Scientist: The target is a SiaC family regulatory phosphoprotein domain-containing protein from Cytophagales, possibly just one domain of it: MLRPLHLERKPDTPAVKFDLNGTLSVAGRSLPENAESFYKPLIDWVDRYADTAEPAVTVLTIELEYFNSSSVKQILMILLKLEELHRKEGKEVQVIWSYNQDDELMEMKGREMESLIDLPFSMQAYSL

The starting nanobody, numbered sequentially along its chain, is: EVQLVESGGGLVQAGGSLRLSCVASGITSNGKYQAWYRQPPGNERDWVATIILDFTIYADSVKGRFTVSRDNAKNTLYLQMNSLEPEDTATYYCWDRKAKIWGQGTLVTVSS

Predicted starting complex, target first:
């Protein structure tokens, strides 16, 4: 039986809150020493969730202050799994890309992922 | 008008290797999101491998045996298949995210 996945934020790894009600979030900084190892439980969780999802709507919020190049592939793998869910009858997935309004690089990274991934993105700028 | 043309299929013994090519004409994703799929005889089309932002991602069944790559100058996507097994027998298709099209396919038959 799939259970919620909650990881506390650490200086080099983001907070993770994946709930069965379809509210998914990743927030903080992603600088893991081994990105594959950190993200494997997230990817495995999403894979099982996409197979068994009860909610009609799933929302993934990504609010990363920074992510290193090794995290890019892992984030893309999560998004690709959610594309599969989005294509199922009666299912919808939305992505919220939340970024500091002054961080042009993070906005650009979100726009690039939006252009690649067949999911609706909502680009959400915030101020500090 | 975008066209994808697969080639390089054929008959090979188990344990052998083949390299498939997919040549594109027209406007494509240029390696930003392209994929290989395969359709075994009498079955549905299965995902094999993806190249996205120059990252490569593989189905578990082919990981370590298959390698996807791209030659941007030739606008060609490749699939290097090593250690082939009879279960790899299928028609192989390339796919492009931007054009949202398939090629015609190239048949790979792996004999035991």
């Amino acid at each position: 039986m799939l259970r919620p996945l909650h990881l506390e934020r650490k200086p080099d790894t983001p907070a993770v809150k994946f709930d069965l009600n379809g509210t998914l979030s990743v927030a903080g900084r992603s600088l893991p020493e081994n990105a594959e190892s950190f993200y494997k439980p997230l990817i495995d969780w999403v894979d099982r969730y996409a197979d068994t999802a009860e909610p009609a709507v799933t929302v993934l919020t990504i609010e990363l202050e920074y992510f290193n190049s090794s995290s890019v592939k892992q984030i893309l793998m999560i998004l690709l799994k959610l594309e599969e869910l989005h294509r199922k009858e009666g299912k919808e997935v939305q992505v919220i890309w939340s970024y500091n309004q002054d961080d042009e690089l993070m906005e650009m990274k979100g726009r690039e992922m939006e252009s690649l991934i067949d999911l609706p993105f909502s680009m959400q700028a915030y101020s500090l | 008008e975008v066209q994808l043309v697969e080639s390089g299929g054929g008959l090979v013994q188990a344990g052998g290797s083949l390299r498939l090519s997919c040549v594109a004409s027209g406007i494509t994703s240029n390696g930003k999101y392209q994929a290989w799929y395969r359709q075994p005889p009498g079955n549905e089309r299965d995902w094999v491998a993806t190249i996205i932002l120059d990252f490569t991602i593989y189905a578990d069944s082919v990981k370590g045996r298959f390698t996807v790559s791209r030659d941007n100058a030739k606008n060609t996507l490749y699939l290097q298949m090593n250690s082939l097994e009879p279960e790899d027998t299928a028609t192989y298709y390339c796919w492009d995210r931007k054009a949202k099209i398939w090629g015609q396919g190239t048949l790979v038959t792996v004999s035991s």

Colleague: Every structure and outcome here is a computer prediction, with nothing measured in a lab.

Scientist: What does K32D do in the binder's CDR1?

Colleague: It ranks far lower. K32 only grazes target L116, yet with aspartate no reliable binding mode emerges. That contact explains little, though a negative charge may be unwelcome near the target's acidic residues.

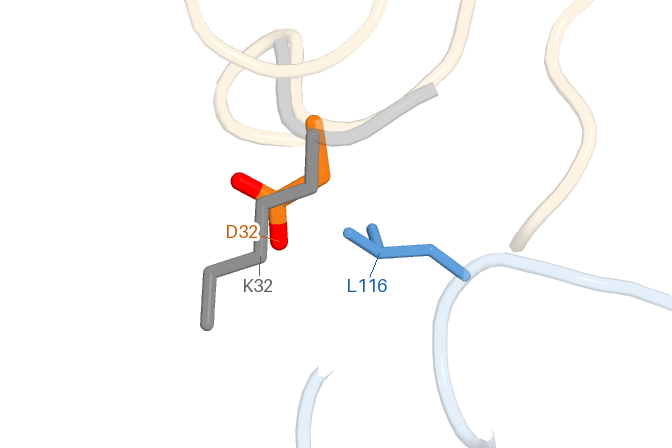
K32D beside target L116, with the old side chain gray, the new one orange and target residues blue. Only one of the repeated predictions is pictured each time, with dashes for its possible hydrogen bonds; the text counts only contacts that most of the models share.

Scientist: And I57V, in CDR2?

Colleague: The ranking is about the same, so the parent sequence stays. I57 rests on target M77, while valine reaches both M77 and L80 in a shifted pose. Binder W47, T50 and I52 gain contacts as L53 and F55 lose some, which may even out.

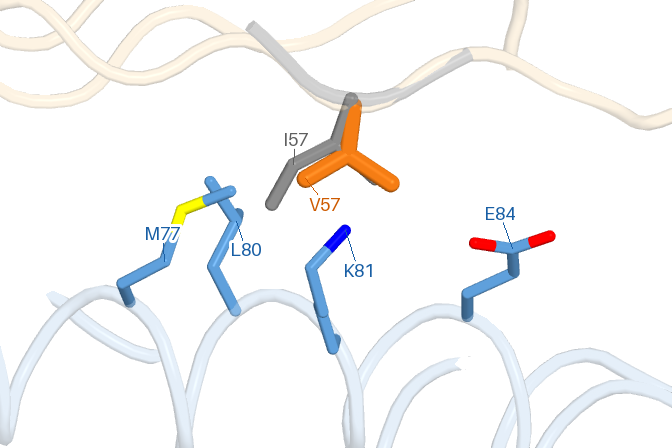
I57V near target M77, L80, K81 and E84, with the old binder laid onto the new pose.

Scientist: What about removing a hydroxyl in CDR1 with Y33F?

Colleague: It makes no real difference and isn't kept. The ring still lies against target L80 and L116 but loses its hydrogen bond to E83, which apparently contributes little.

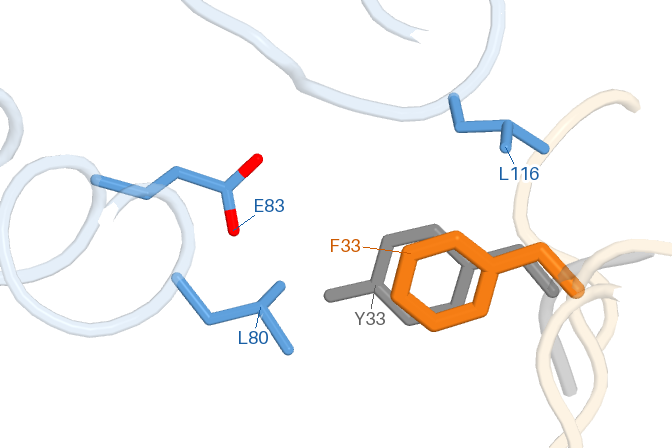
Y33F with target L80, E83 and L116.

Scientist: How does R97Y fare in CDR3?

Colleague: It is predicted to destabilize the complex severely. R97 forms a salt bridge with target D118, and the tyrosine variant has no convincing placement. The lost charge or the bulky ring could be responsible.

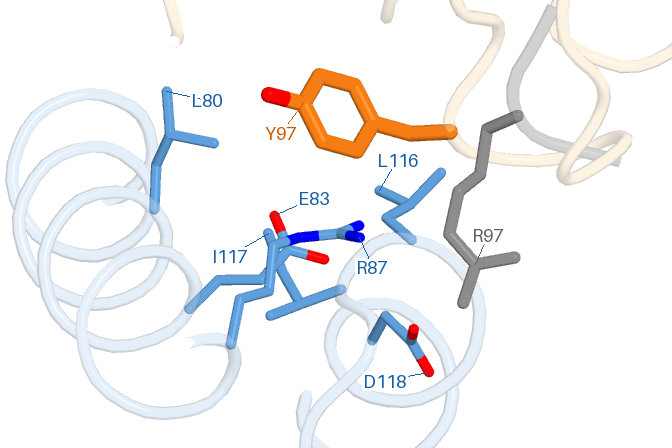
R97Y among target residues including L116, I117 and D118.

Scientist: Back in CDR2, what happens with L53R?

Colleague: That ranks much lower. L53 touches target E112 and L116, and with arginine the docking becomes uncertain. Pairing with E112 might look attractive, but nonpolar contact with L116 probably matters more.

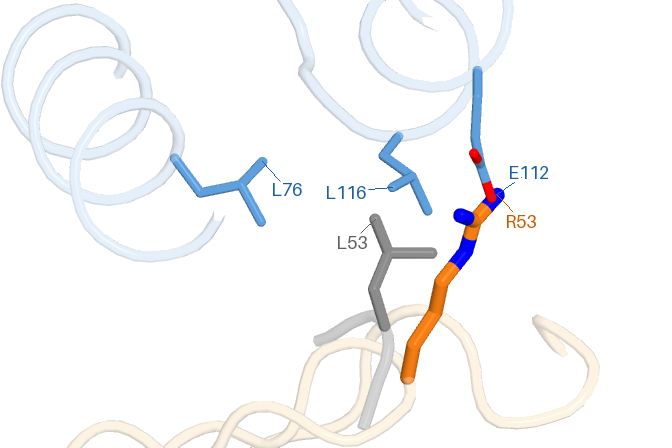
L53R laid onto the earlier pose, near target L76, E112 and L116.

Scientist: Suppose the same loop takes I52P/I57R?

Colleague: The design falls far below the parent sequence. I52 sits against target L76 and L116, and I57 against M77, but the variant finds no dependable pose. Proline could distort the loop and arginine could suit the greasy surface poorly; this step can't separate them.

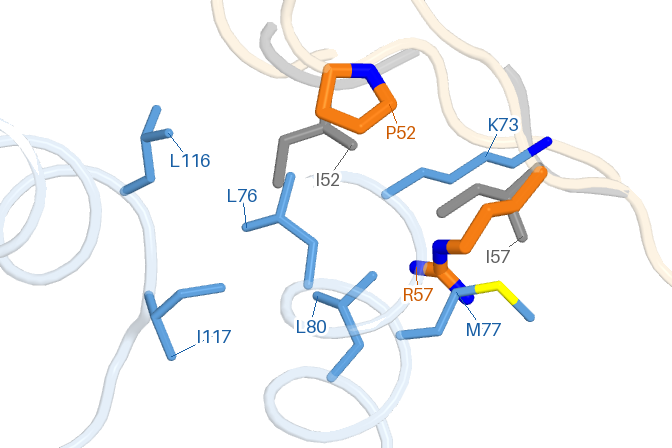
I52P/I57R laid onto the earlier pose, near target L76, M77, L80 and L116.

Scientist: What about I57F/R97A?

Colleague: This ranks higher and becomes the parent sequence. F57 spreads across target K73, M77 and L80, where isoleucine reached only M77. A97 gives up the D118 salt bridge and just brushes L116, while binder Y33 and I52 add contacts with E83 and L80, respectively. Broader nonpolar coverage is a plausible reason, though neither substitution is isolated. The salt bridge, at least, is dispensable in this combination.

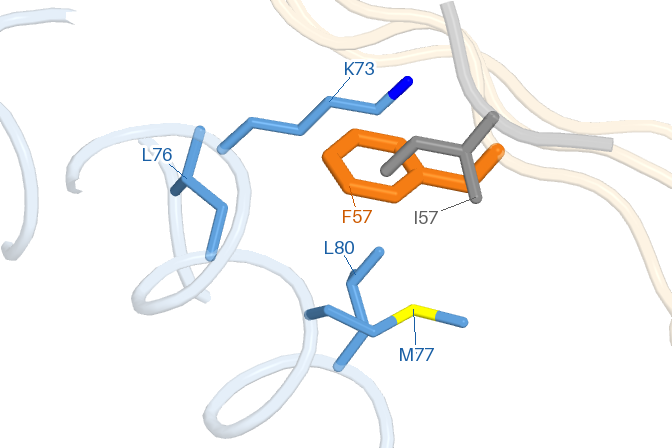
I57F with target K73, L76, M77 and L80.

Scientist: From there, how does F55A/F57Y do?

Colleague: It ranks far lower, with no trustworthy pose. Binder F55 covers target V72, K73 and L76, next to the patch under F57. Alanine removes one ring and tyrosine adds a polar hydroxyl to the other, and either could hurt.

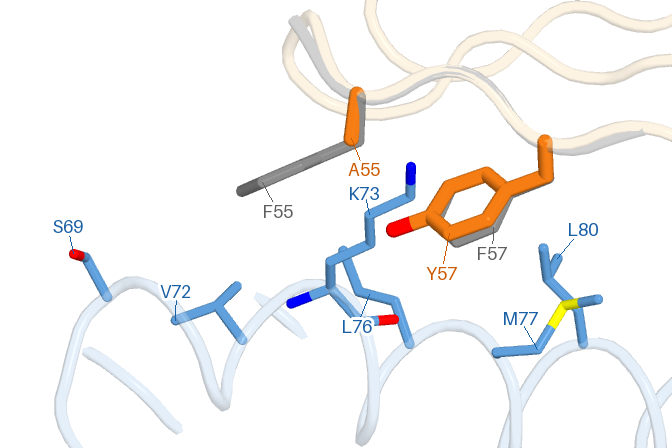
F55A/F57Y laid onto the earlier pose, near target V72, K73, L76, M77 and L80.

Scientist: And K32W/F55Q, spanning CDR1 and CDR2?

Colleague: Strong destabilization is predicted, and the binder's placement becomes unclear. In the parent sequence K32 leans on target L116. Tryptophan may crowd that spot, or glutamine may be a poor replacement for the ring covering V72, K73 and L76.

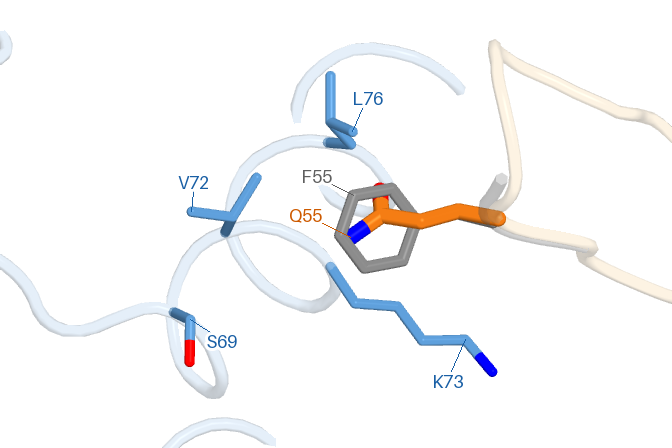
F55Q laid onto the earlier pose, near target S69, V72, K73 and L76.

Scientist: What does F57S do alone?

Colleague: It drops a long way in the ranking and has no well-defined pose. Small, polar serine presumably cannot replace the ring's coverage of target K73, M77 and L80.

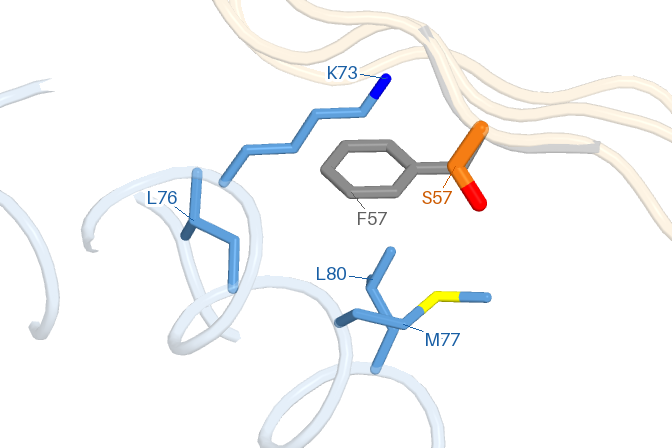
F57S laid onto the earlier pose, near target K73, L76, M77 and L80.

Scientist: And F55Y?

Colleague: The ranking is essentially unchanged, so F55 stays. Tyrosine meets the same target residues, V72, K73 and L76, suggesting that the ring does the work and the hydroxyl is merely tolerated.

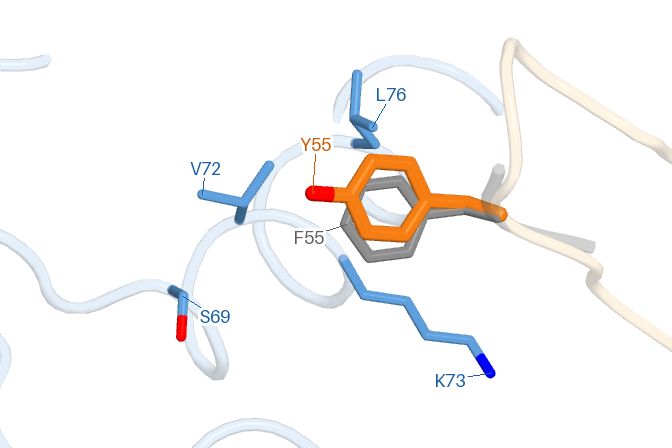
F55Y with target S69, V72, K73 and L76.

Scientist: How about a charge in CDR2, with I52E?

Colleague: That is predicted to destabilize the complex greatly. I52 now nestles against target L80, and the glutamate variant has no credible docking. Burying a carboxylate among leucines is probably too costly.

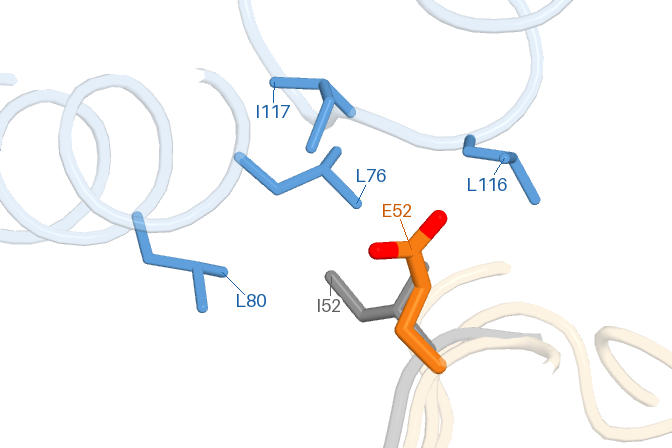
I52E laid onto the earlier pose, near target L76, L80, L116 and I117.

Scientist: What comes of F55N/F57Y?

Colleague: It ranks much lower, and no firm pose replaces the two phenylalanines' contacts along the target helix from V72 to L80. Each variant lacking a ring at 55 has fared badly, but always with a second substitution, so F57Y could share the blame.

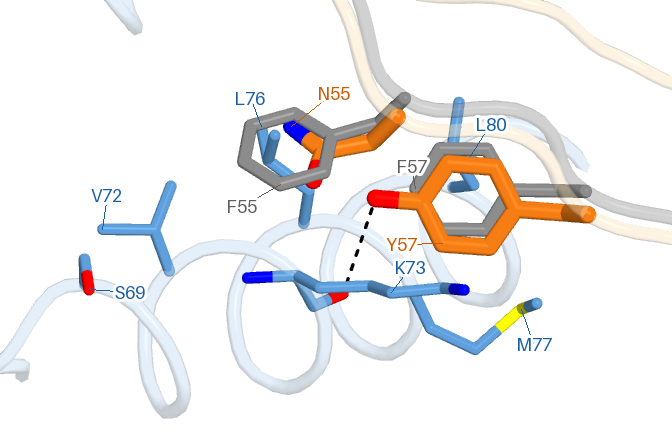
F55N/F57Y with target S69, V72, K73, L76, M77 and L80.

Scientist: What about T50N, at the start of CDR2?

Colleague: It also ranks far lower, leaving the pose in doubt. T50 makes only glancing contact with target L80, which doesn't explain so large an effect. Perhaps the branched threonine supports the binder's own strand.

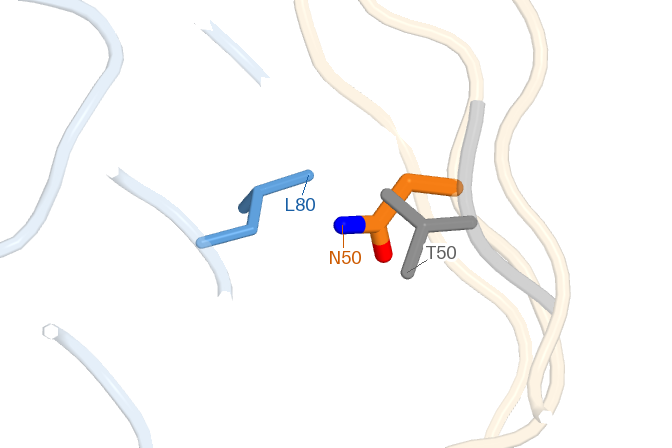
T50N beside target L80.

Scientist: Returning to CDR1, what does Y33R do?

Colleague: It is predicted to stabilize the complex and is carried forward. Y33 contacts target L80 and hydrogen-bonds to E83, whereas arginine makes a salt bridge with E83 and a hydrogen bond to the L116 backbone. Binder I52 regains contact with L116, though binder Y37 loses a hydrogen bond to E84. Since the tyrosine hydroxyl was expendable, the gain probably comes from the charge and from linking two parts of the target.

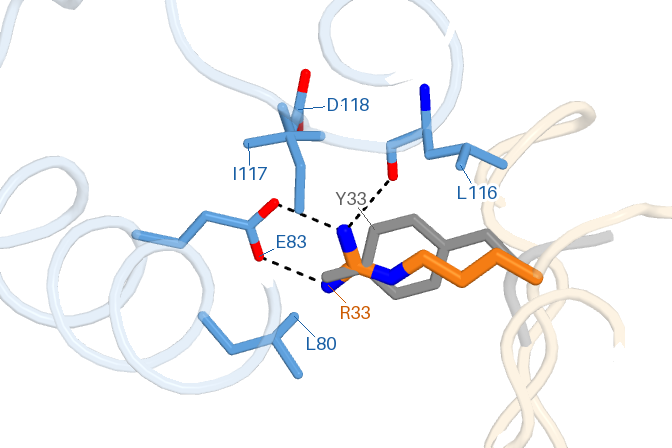
Y33R with target L80, E83, L116, I117 and D118.

Scientist: And F57E on that background?

Colleague: It ranks lower, so F57 remains. Glutamate forms a salt bridge with target K73, and binder I52 picks up L76, but the ring's contacts across K73, L76, M77 and L80 are gone. The charge pair may explain why a pose survives here and not with serine, yet it seems worth less than the nonpolar coverage.

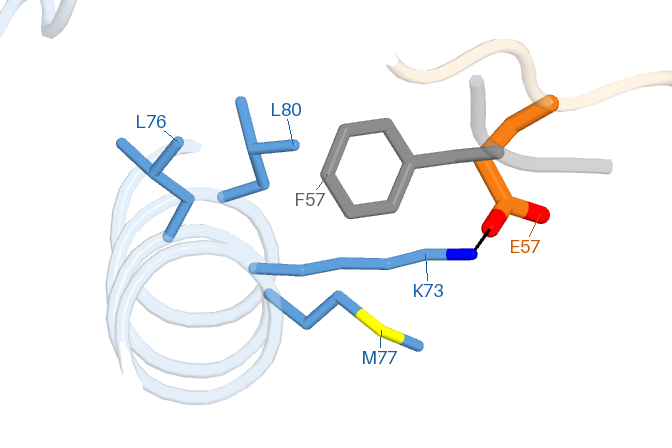
F57E with target K73, L76, M77 and L80.

Scientist: What happens in CDR3 with A97H?

Colleague: It ranks higher and joins the parent sequence. A97 has no consistent contact, while histidine lies against target L116 and D118 and hydrogen-bonds to D118. Binder I52 also gains L76. This compact polar ring may fit where tyrosine was too large, although tyrosine was tried in a different background.

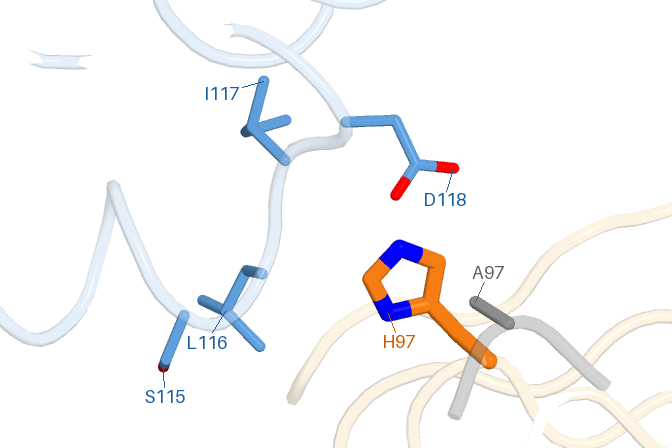
A97H with target S115, L116, I117 and D118.

Scientist: And S29L/K32Q in CDR1?

Colleague: The pair is predicted to stabilize the complex and is kept. Neither serine nor leucine at 29 touches the target consistently, and Q32 has less contact with target L116 than lysine had. The contacts don't explain the gain, and neither substitution can be credited alone.

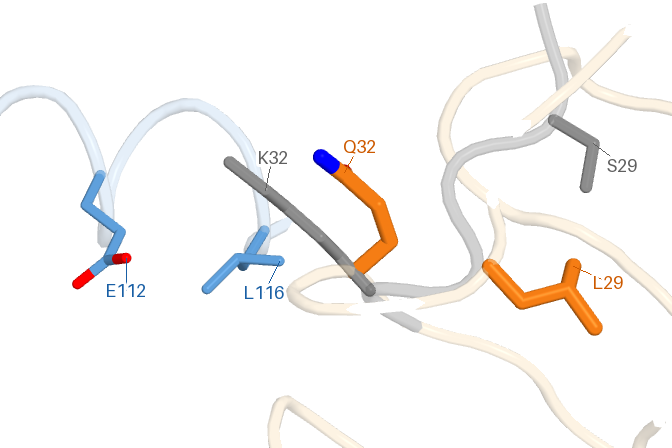
S29L/K32Q with target E112 and L116.

Scientist: Which design comes out best overall?

Colleague: That one, which carries S29L/K32Q/Y33R/I57F/R97H relative to the start. It ranks far higher than the starting nanobody and has a confidently predicted interface: EVQLVESGGGLVQAGGSLRLSCVASGITLNGQRQAWYRQPPGNERDWVATIILDFTFYADSVKGRFTVSRDNAKNTLYLQMNSLEPEDTATYYCWDHKAKIWGQGTLVTVSS

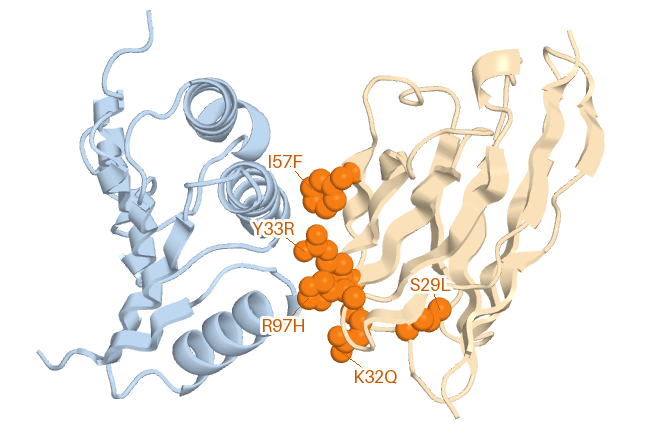
The final complex, with the target pale blue, the binder pale orange and side chains that differ from the start as orange spheres.

Scientist: So what does this target want from a binder?

Colleague: The predictions favor a nonpolar CDR2 over the target's helical surface. Binder I52 covers L76, L80 and L116, and L53 adds to the contact with L116. Phenylalanine or tyrosine at 55 covers V72, K73 and L76, while F57 spans K73, L76, M77 and L80. Between them, the T56 backbone hydrogen-bonds to K73.

Beside that patch, they favor partners for the target's acidic residues. Binder R33 pairs with E83 and reaches the L116 backbone, H97 hydrogen-bonds to D118, and K100 forms a salt bridge with D118.

They argue against glutamate at 52, arginine at 53, serine or glutamate at 57, and tyrosine at 97. Dropping the ring at 55 looks risky, though it is never tested alone. Even lightly contacting positions need care, since aspartate at 32 and asparagine at 50 both rank far lower.